Student: What surface of the target does this nanobody cover?

Tutor: The target is an acyl-CoA N-acyltransferase, and the binder covers a stretch near its N-terminus and the face of a neighbouring helix.

Student: Here is the target: MSNKSDPLNIRYRKANINDLPLIVTFLLEDELGKTRENKQSVLDQRYVDAFYKIDIDPNQYLMIVENDDEIIGTCHLTIMPSLTFTGQTRMQIEAVRVSEQFRGQKIGEWMMSAAINYGKSKGASIIQLTTNKKRLRAKKFYEKLGFEASHEGMKLYLEKKQ

And the starting binder: QVQLQESGGGLVQAGGSLRLSCAASGNTISEYIAGWYRQAPGKEREFVAGIVWDATFYADSVKGRFTISRDNAKNTVYLQMNSLKPEDTAVYYCAARAPDDSEKYWGQGTQVTVSS

Folding the sequences together gives this model.
């Protein structure tokens, strides 16, 4: 009930296939925190296929953050070996999501600290991410953690020709 | 396994300061999530402050007055307690836990008494 997020009761681990329904719920960004009755939803197979591609890749880590046995957050980490900067390794952080009932930046701060440490343990010397330009609170949050908005993110959306 | 030993407790007047130390042995404290808890007589043990690598966390009741820090060279975690109040009187416990483990390791506790 009042198990407020005590940082010493929080841990992280690698996701497994059984976590995928909840991860997808987090990705849909909404009030789905009330969807406990939908515990056996059928997932679109495309999520399952993507999960296994991530799972087999030694440079990808789909992180699950738990408070005791309750999953409360997720992020996706990609280790990127590079020739630039004399062979420095980078880590990209994506899909940062925190359970609605635990939002307040404490869990986000915990998870980002864990992600950064994970990257260091894999030899990364640069940690990078992108965030929507309109999300000023998210930008401030990352700047507090030491990120610098020094570059532009560019996206090209590809579609099949008709 | 990590072993934890607290020190720095004592009697202090309200408004005063104390610095608690938690010396770790048996393993490197920088690899652990560490924190401070306290237990007043007749009450449940409560979270005070925690340190997760470079991130720090505080209970609302101590935010702005207490500061947690870590000195990896000394394998020690500190709790700087300022503007102490009588309600801060408690036994203070250091705790540590590996980030992927569910088991906490505890110190023996150090008494802090704040007189009005």
């Amino acid at each position: 009930m009042s198990n407020k997020s005590d940082p010493l009761n929080i841990r992280y681990r690698k996701a497994n296939i059984n976590d995928l329904p909840l991860i997808v719920t987090f990705l849909l960004e909404d009030e789905l925190g009330k969807t406990r009755e939908n515990k056996q939803s059928v997932l679109d197979q495309r999520y399952v296929d993507a999960f296994y591609k991530i799972d087999i890749d030694p440079n990808q880590y789909l992180m699950i953050v738990e408070n005791d046995d309750e999953i409360i957050g997720t992020c996706h980490l990609t280790i990127m070996p590079s020739l630039t900067f004399t062979g420095q390794t980078r880590m990209q952080i994506e899909a940062v999501r925190v359970s609605e009932q635990f939002r307040g930046q404490k869990i986000g701060e915990w998870m980002m600290s864990a992600a950064i440490n994970y990257g260091k343990s894999k030899g990364a010397s640069i940690i990078q991410l992108t965030t929507n330009k309109k999300r000023l609170r998210a930008k401030k949050f990352y700047e507090k953690l030491g990120f610098e908005a020094s570059h532009e993110g560019m996206k090209l959306y590809l579609e099949k020709k008709q | 396994q990590v072993q934890l030993q607290e020190s720095g407790g004592g009697l202090v007047q309200a408004g005063g300061s104390l610095r608690l130390s938690c010396a770790a042995s048996g393993n490197t404290i920088s690899e652990y999530i560490a924190g401070w808890y306290r237990q007043a007589p007749g009450k449940e043990r409560e979270f005070v402050a925690g340190i997760v690598w470079d991130a720090t966390f505080y209970a609302d009741s101590v935010k702005g007055r207490f500061t947690i820090s870590r000195d990896n060279a000394k394998n020690t975690v500190y709790l700087q307690m300022n503007s102490l109040k009588p309600e801060d009187t408690a036994v203070y416990y250091c705790a540590a836990r590996a980030p992927d483990d569910s088991e906490k390791y505890w110190g023996q506790g150090t008494q802090v008494t704040v007189s009005s």

Tutor: Numbering runs sequentially along each chain, not by an antibody scheme. Every structure we discuss, and every gain, loss or tie, is computed rather than measured.

Student: Tell me whether predicted binding rises after D101S.

Tutor: Yes, it rises, and this becomes the working design. In the binder's CDR3, both Asp101 and Ser101 only graze the target's Arg11, so the contacts don't explain the gain.

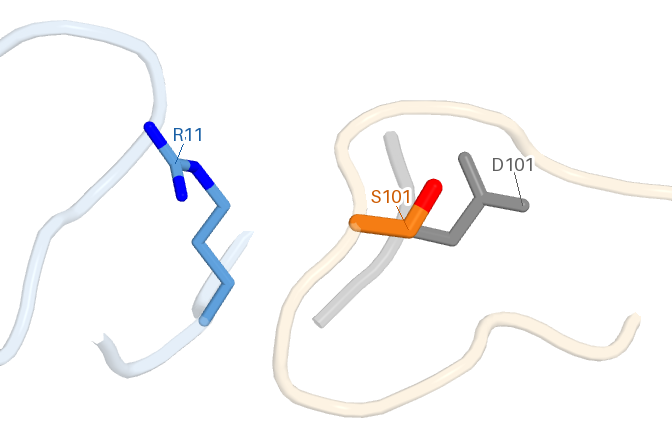
D101S beside target Arg11, with the old side chain gray, the new one orange and the target blue. Only one of the repeated predictions is pictured each time, with dashes for its possible hydrogen bonds; the text goes by what most predictions agree on, which may be fewer bonds.

Student: Does S102N improve binding?

Tutor: No, it's predicted to be roughly neutral. The longer asparagine in CDR3 hydrogen-bonds to target Arg11, which serine only brushed, but that may just replace a bond to water. The working design stays.

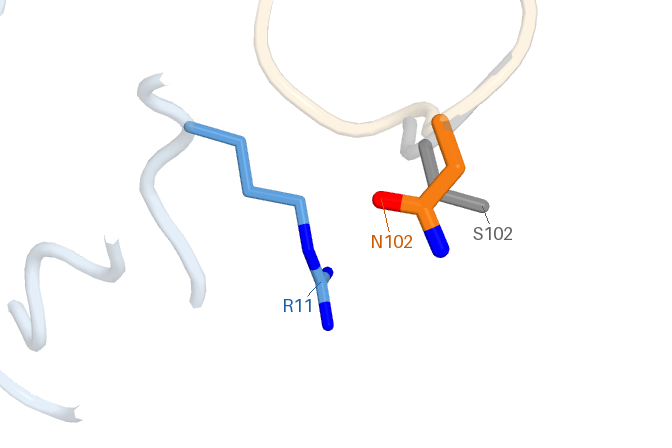
S102N beside target Arg11.

Student: Would the W53E variant outcompete the working design?

Tutor: Plausibly not; they look evenly matched in the predictions, so tryptophan stays. In CDR2 it lies against target Ser113, Ala114 and Asn117, hydrogen-bonding to the last. Glutamate meets Ser113 and Ile116 and forms a salt bridge with target Lys120, apparently an even trade.

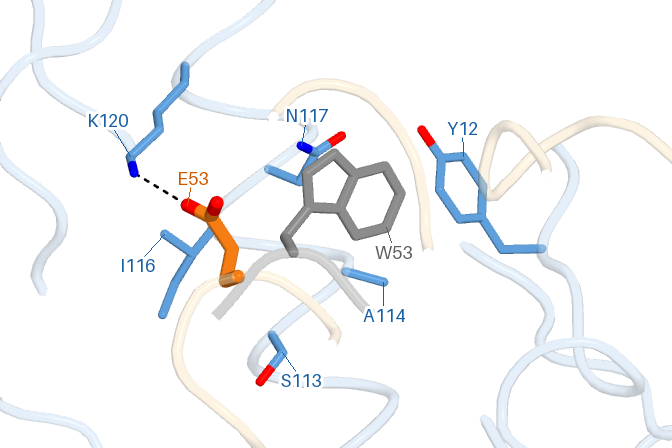
W53E with target Ser113, Ala114, Ile116, Asn117 and Lys120.

Student: Does I33D with T56W make the association less stable?

Tutor: Yes, far less stable in the model, so both are dropped. In CDR1, Ile33 touches target Leu8 and Trp110, while aspartate keeps only Leu8. In CDR2, Thr56's backbone hydrogen bond to target Lys106 disappears, and binder Pro99 also lets go of target Tyr12. A charge probably suits that greasy patch poorly, but either swap could be responsible.

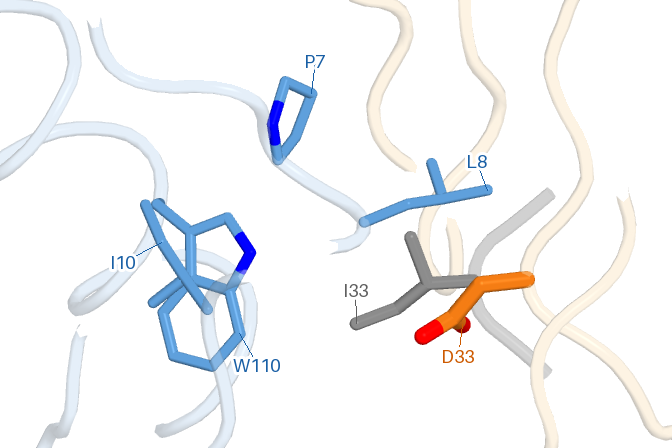
I33D with target Pro7, Leu8, Ile10 and Trp110.

Student: Would trading the working design for the D100E variant improve our hit?

Tutor: No, it's predicted to be a lateral change, and isn't kept. Asp100 in CDR3 skims target Arg11 and Tyr12. The longer glutamate rests on Tyr12 and hydrogen-bonds to it, without evident benefit.

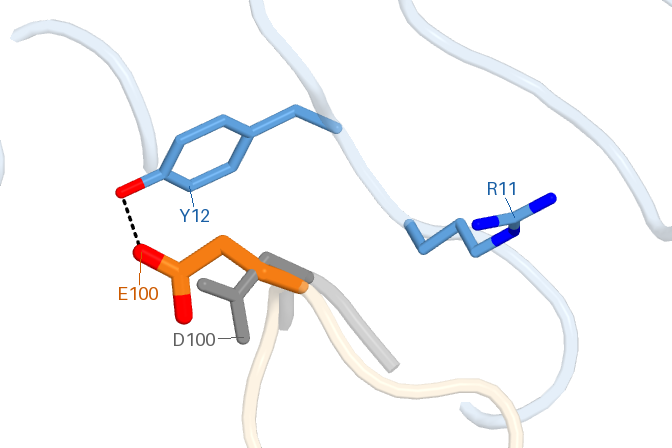
D100E with target Arg11 and Tyr12.

Student: Does predicted binding rise after E31T and F57Y?

Tutor: Yes, it rises, and both carry forward. Position 31 in CDR1 has no lasting contact either way. In CDR2, Tyr57 keeps phenylalanine's contacts with target Pro7, Lys106 and Trp110, and adds hydrogen bonds to the backbone of the latter two. Its hydroxyl is a plausible cause, though the swaps aren't separated.

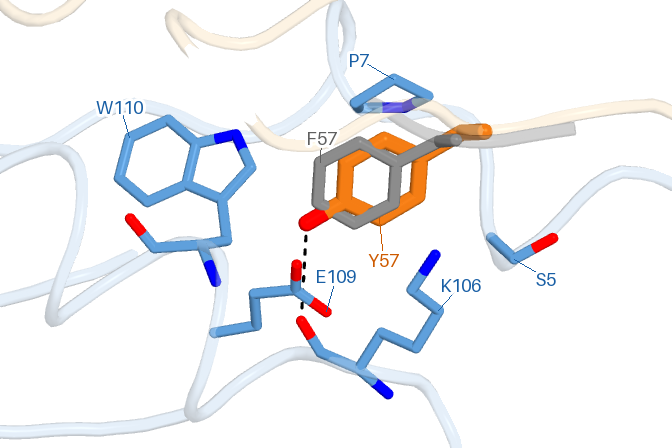
F57Y with target Pro7, Lys106 and Trp110.

Student: Do V52F and A55V improve binding?

Tutor: Yes, they're predicted to, and both CDR2 swaps join the working design. Val52 touched target Pro7 and Trp110, whereas phenylalanine spreads along the helix over Trp110, Ser113, Ala114 and Asn117. Val55 adds target Lys106 to alanine's contact with Glu109, and binder Thr31 gains a backbone hydrogen bond to target Asn117. Together, the larger side chains seem to cover the helix better.

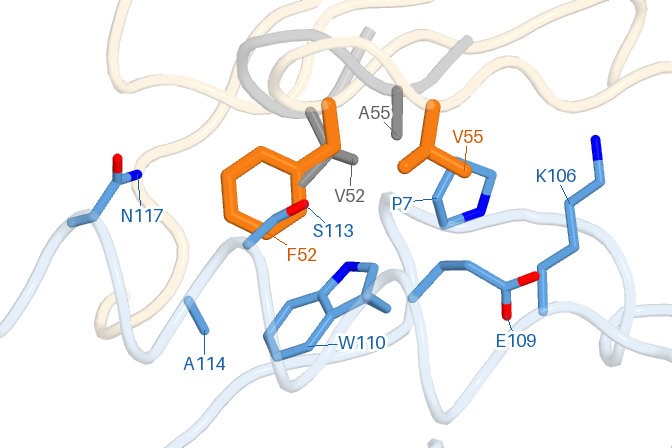
V52F and A55V with target Lys106, Glu109, Trp110, Ser113, Ala114 and Asn117.

Student: Would a variant with I33V, W53T and Y57F outcompete the working design?

Tutor: Plausibly not; they're modelled as about equal, so nothing changes. Binder Val33 keeps isoleucine's contacts with target Pro7, Leu8 and Trp110. Thr53 exchanges tryptophan's broad helix coverage for a hydrogen bond to target Ser113. Phe57 loses the bond to target Lys106 but touches Trp110. These differences may cancel.

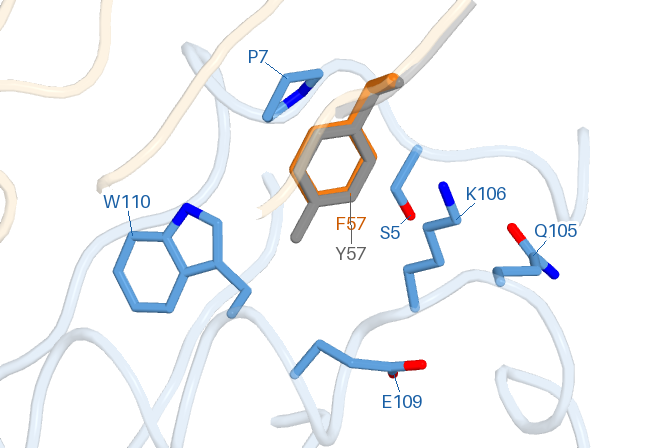
Y57F with target Pro7, Lys106 and Trp110.

Student: Do T31V, F52L and P99A make the association less stable?

Tutor: Yes, predicted stability falls sharply, and none is kept. Binder Val31 loses the backbone bond to target Asn117. Leu52 touches target Leu8 and Trp110 but abandons Ser113, Ala114 and Asn117. In CDR3, Ala99 retains the backbone bond to target Tyr12 but loses proline's contact with Trp110. All three reduce helix contact, so the blame may be shared.

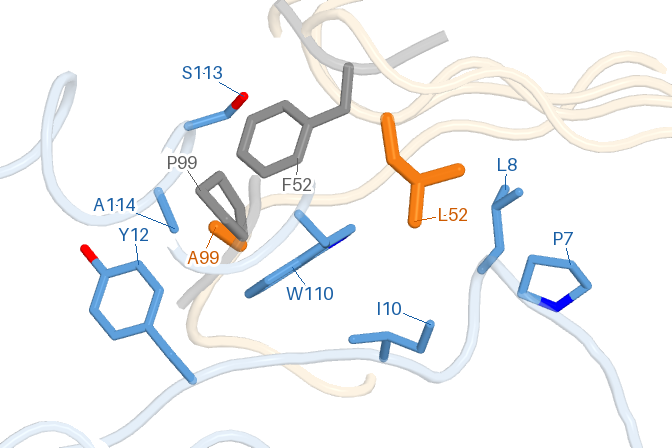
F52L and P99A with target Leu8, Tyr12, Trp110, Ser113 and Ala114.

Student: Would moving to the R97F variant improve our hit?

Tutor: No, it's a large predicted setback, so arginine stays. From CDR3, Arg97 hydrogen-bonds to the backbone of target Leu8 and Ile10. Phenylalanine leans on Leu8 and Arg11, but its ring cannot donate those bonds, which probably explains the loss.

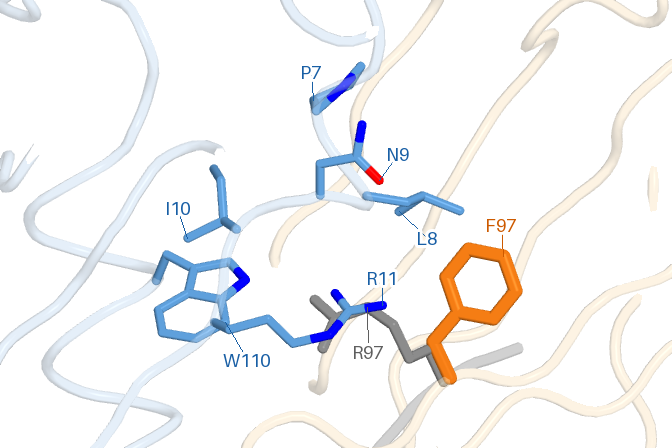
R97F with target Leu8, Ile10 and Arg11.

Student: Tell me whether predicted binding rises after F52I and Y57V.

Tutor: No, it falls steeply, and both are discarded. Of phenylalanine's partners on the target, Ile52 keeps only Trp110. Val57 touches target Ser5, giving up Pro7 and Lys106, hydrogen bond included. These branched side chains seem unable to replace the rings, though their separate costs are unknown.

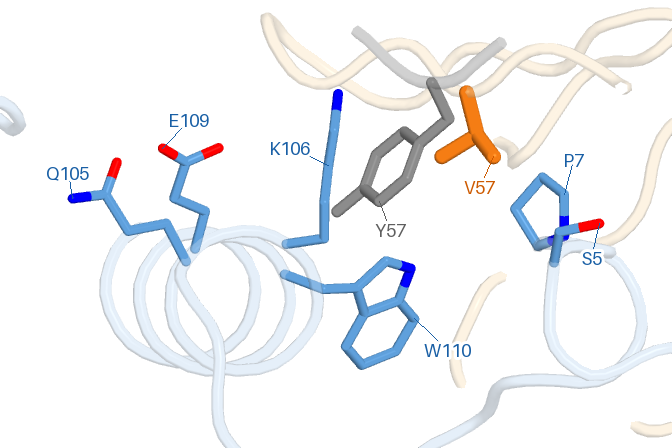
Y57V with target Ser5, Pro7 and Lys106.

Student: Does A59S improve binding?

Tutor: No, the computed effect is about neutral, and alanine stays. This CDR2 residue touches target Met1, while serine finds no steady partner. A contact with the chain's very tip probably matters little.

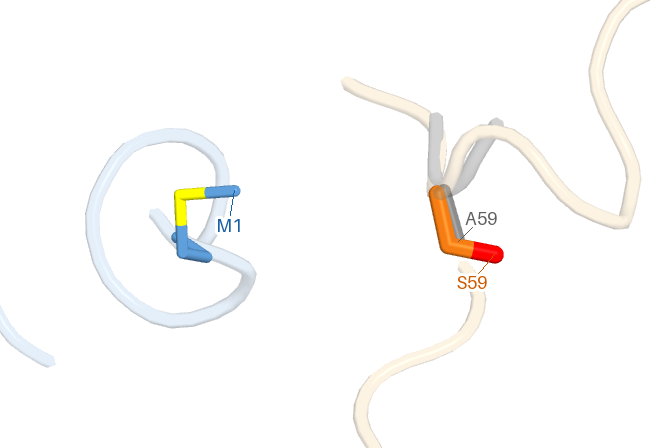
A59S beside target Met1.

Student: Would the variant with F52L and V55F outcompete the working design?

Tutor: No, it's expected to lose by a wide margin, and is set aside. Binder Leu52 keeps target Trp110 and Ser113 but loses Ala114 and Asn117. Phe55 keeps target Glu109 and trades Lys106 for Ser113 and Leu145. Binder Thr31 and Tyr57 also lose their hydrogen bonds. A ring at 55 apparently can't stand in for one at 52.

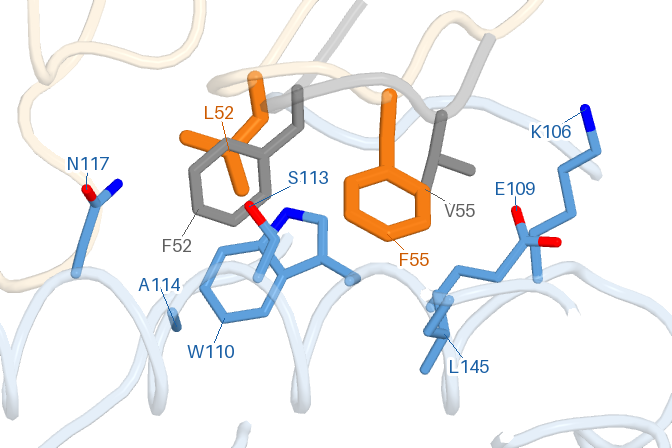
F52L and V55F with target Glu109, Trp110, Ser113, Asn117 and Leu145.

Student: Do W53E, R97K and S102R make the association less stable?

Tutor: No, it's predicted to become more stable, and all three carry forward. Binder Glu53 keeps much of tryptophan's helix contact, adding a hydrogen bond to target Asn117 and a salt bridge with Lys120. Lys97 still bonds to the target backbone at Ile10, though no longer at Leu8. Where binder Ser102 had no lasting contact, arginine forms salt bridges with target Glu66 and Asp69, despite lying against the like-charged Arg11. W53E alone was neutral earlier, which hints at the other swaps or the combination.

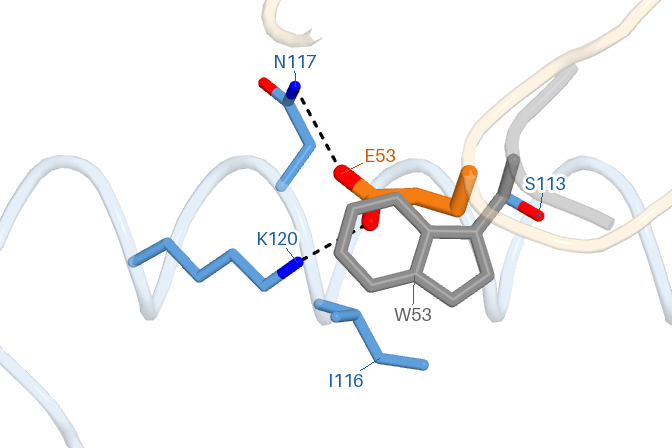
W53E with target Ser113, Ile116, Asn117 and Lys120.

Student: Would adopting E53N, P99Y and D100V improve our hit?

Tutor: No, the prediction is a setback, so the working design stands. Binder Asn53 hydrogen-bonds to the helix but loses the salt bridge with target Lys120. Tyr99 keeps target Tyr12 and trades Trp110 for Asn117, which binder Thr31 and Phe52 release. Val100 touches target Tyr12, as aspartate did. Lost charge pairing or crowding by tyrosine could be responsible.

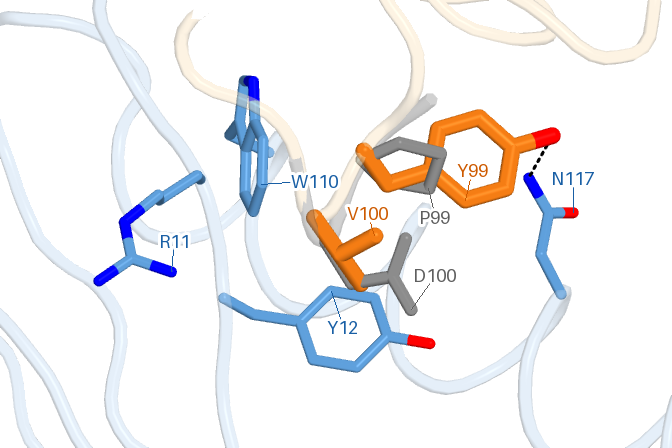
P99Y and D100V with target Arg11, Tyr12, Trp110 and Asn117.

Student: Does predicted binding rise after F52Y?

Tutor: No, it falls, so phenylalanine stays. Tyrosine still covers target Trp110, Ser113 and Ala114, but loses Asn117 and the backbone bond to Ser113. Binder Thr31 and Glu53 lose helix contacts too. Only a hydroxyl is added, suggesting that this snug site accommodates it poorly.

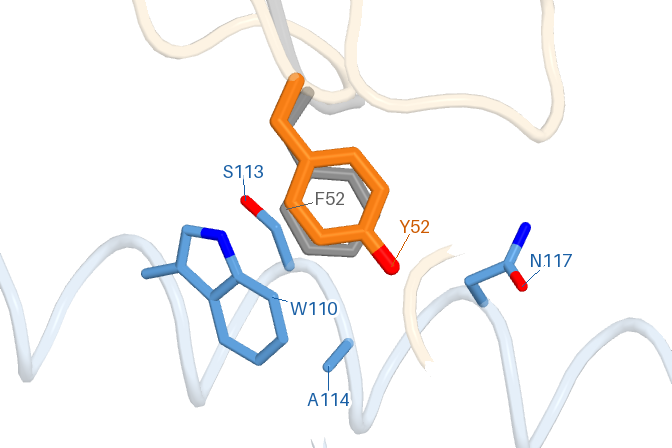
F52Y with target Trp110, Ser113, Ala114 and Asn117.

Student: Which design comes out best overall?

Tutor: The one carrying E31T, V52F, W53E, A55V, F57Y, R97K, D101S and S102R. It's predicted to bind far better than the start, with a confidently modelled interface: QVQLQESGGGLVQAGGSLRLSCAASGNTISTYIAGWYRQAPGKEREFVAGIFEDVTYYADSVKGRFTISRDNAKNTVYLQMNSLKPEDTAVYYCAAKAPDSREKYWGQGTQVTVSS

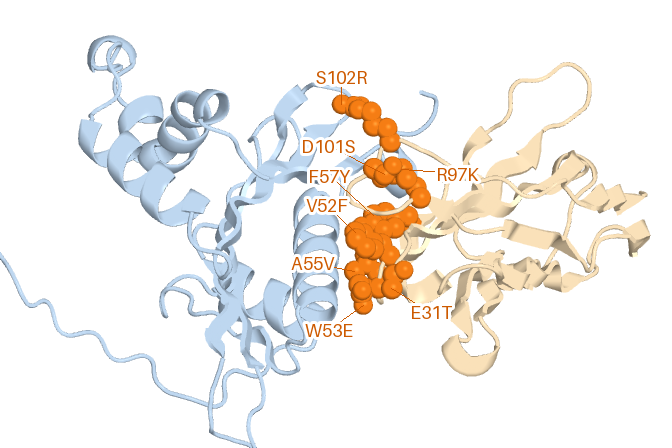
The final complex, with the target pale blue, the binder pale orange and side chains that differ from the start as orange spheres.

Student: So what does this target want from a binder?

Tutor: Along the target's helix, the predictions favor phenylalanine at binder position 52, spanning target Trp110 to Asn117. Beside it, they favor an aromatic ring at 57 against target Pro7 and Lys106, and a hydrophobic residue at 33 over target Leu8 and Trp110.

Near the target's N-terminus, they favor a long hydrogen-bond donor at binder 97, arginine or lysine, reaching the backbone of target Ile10. Binder Pro99 pairs its backbone with target Tyr12, while framework Tyr37 and Phe47, never varied, meet target Asp6. The best design also pairs binder Glu53 and Arg102 with opposite charges, although 53 tolerates quite different side chains.

The clearest things to avoid in the binder are phenylalanine at 97 and tyrosine at 52. Leucine or isoleucine at 52, aspartate at 33, valine at 57 and bulky rings at 55, 56 or 99 are suspect too, though each appears only alongside other swaps. An extra hydrogen bond at 100 or 102 brings no predicted gain by itself.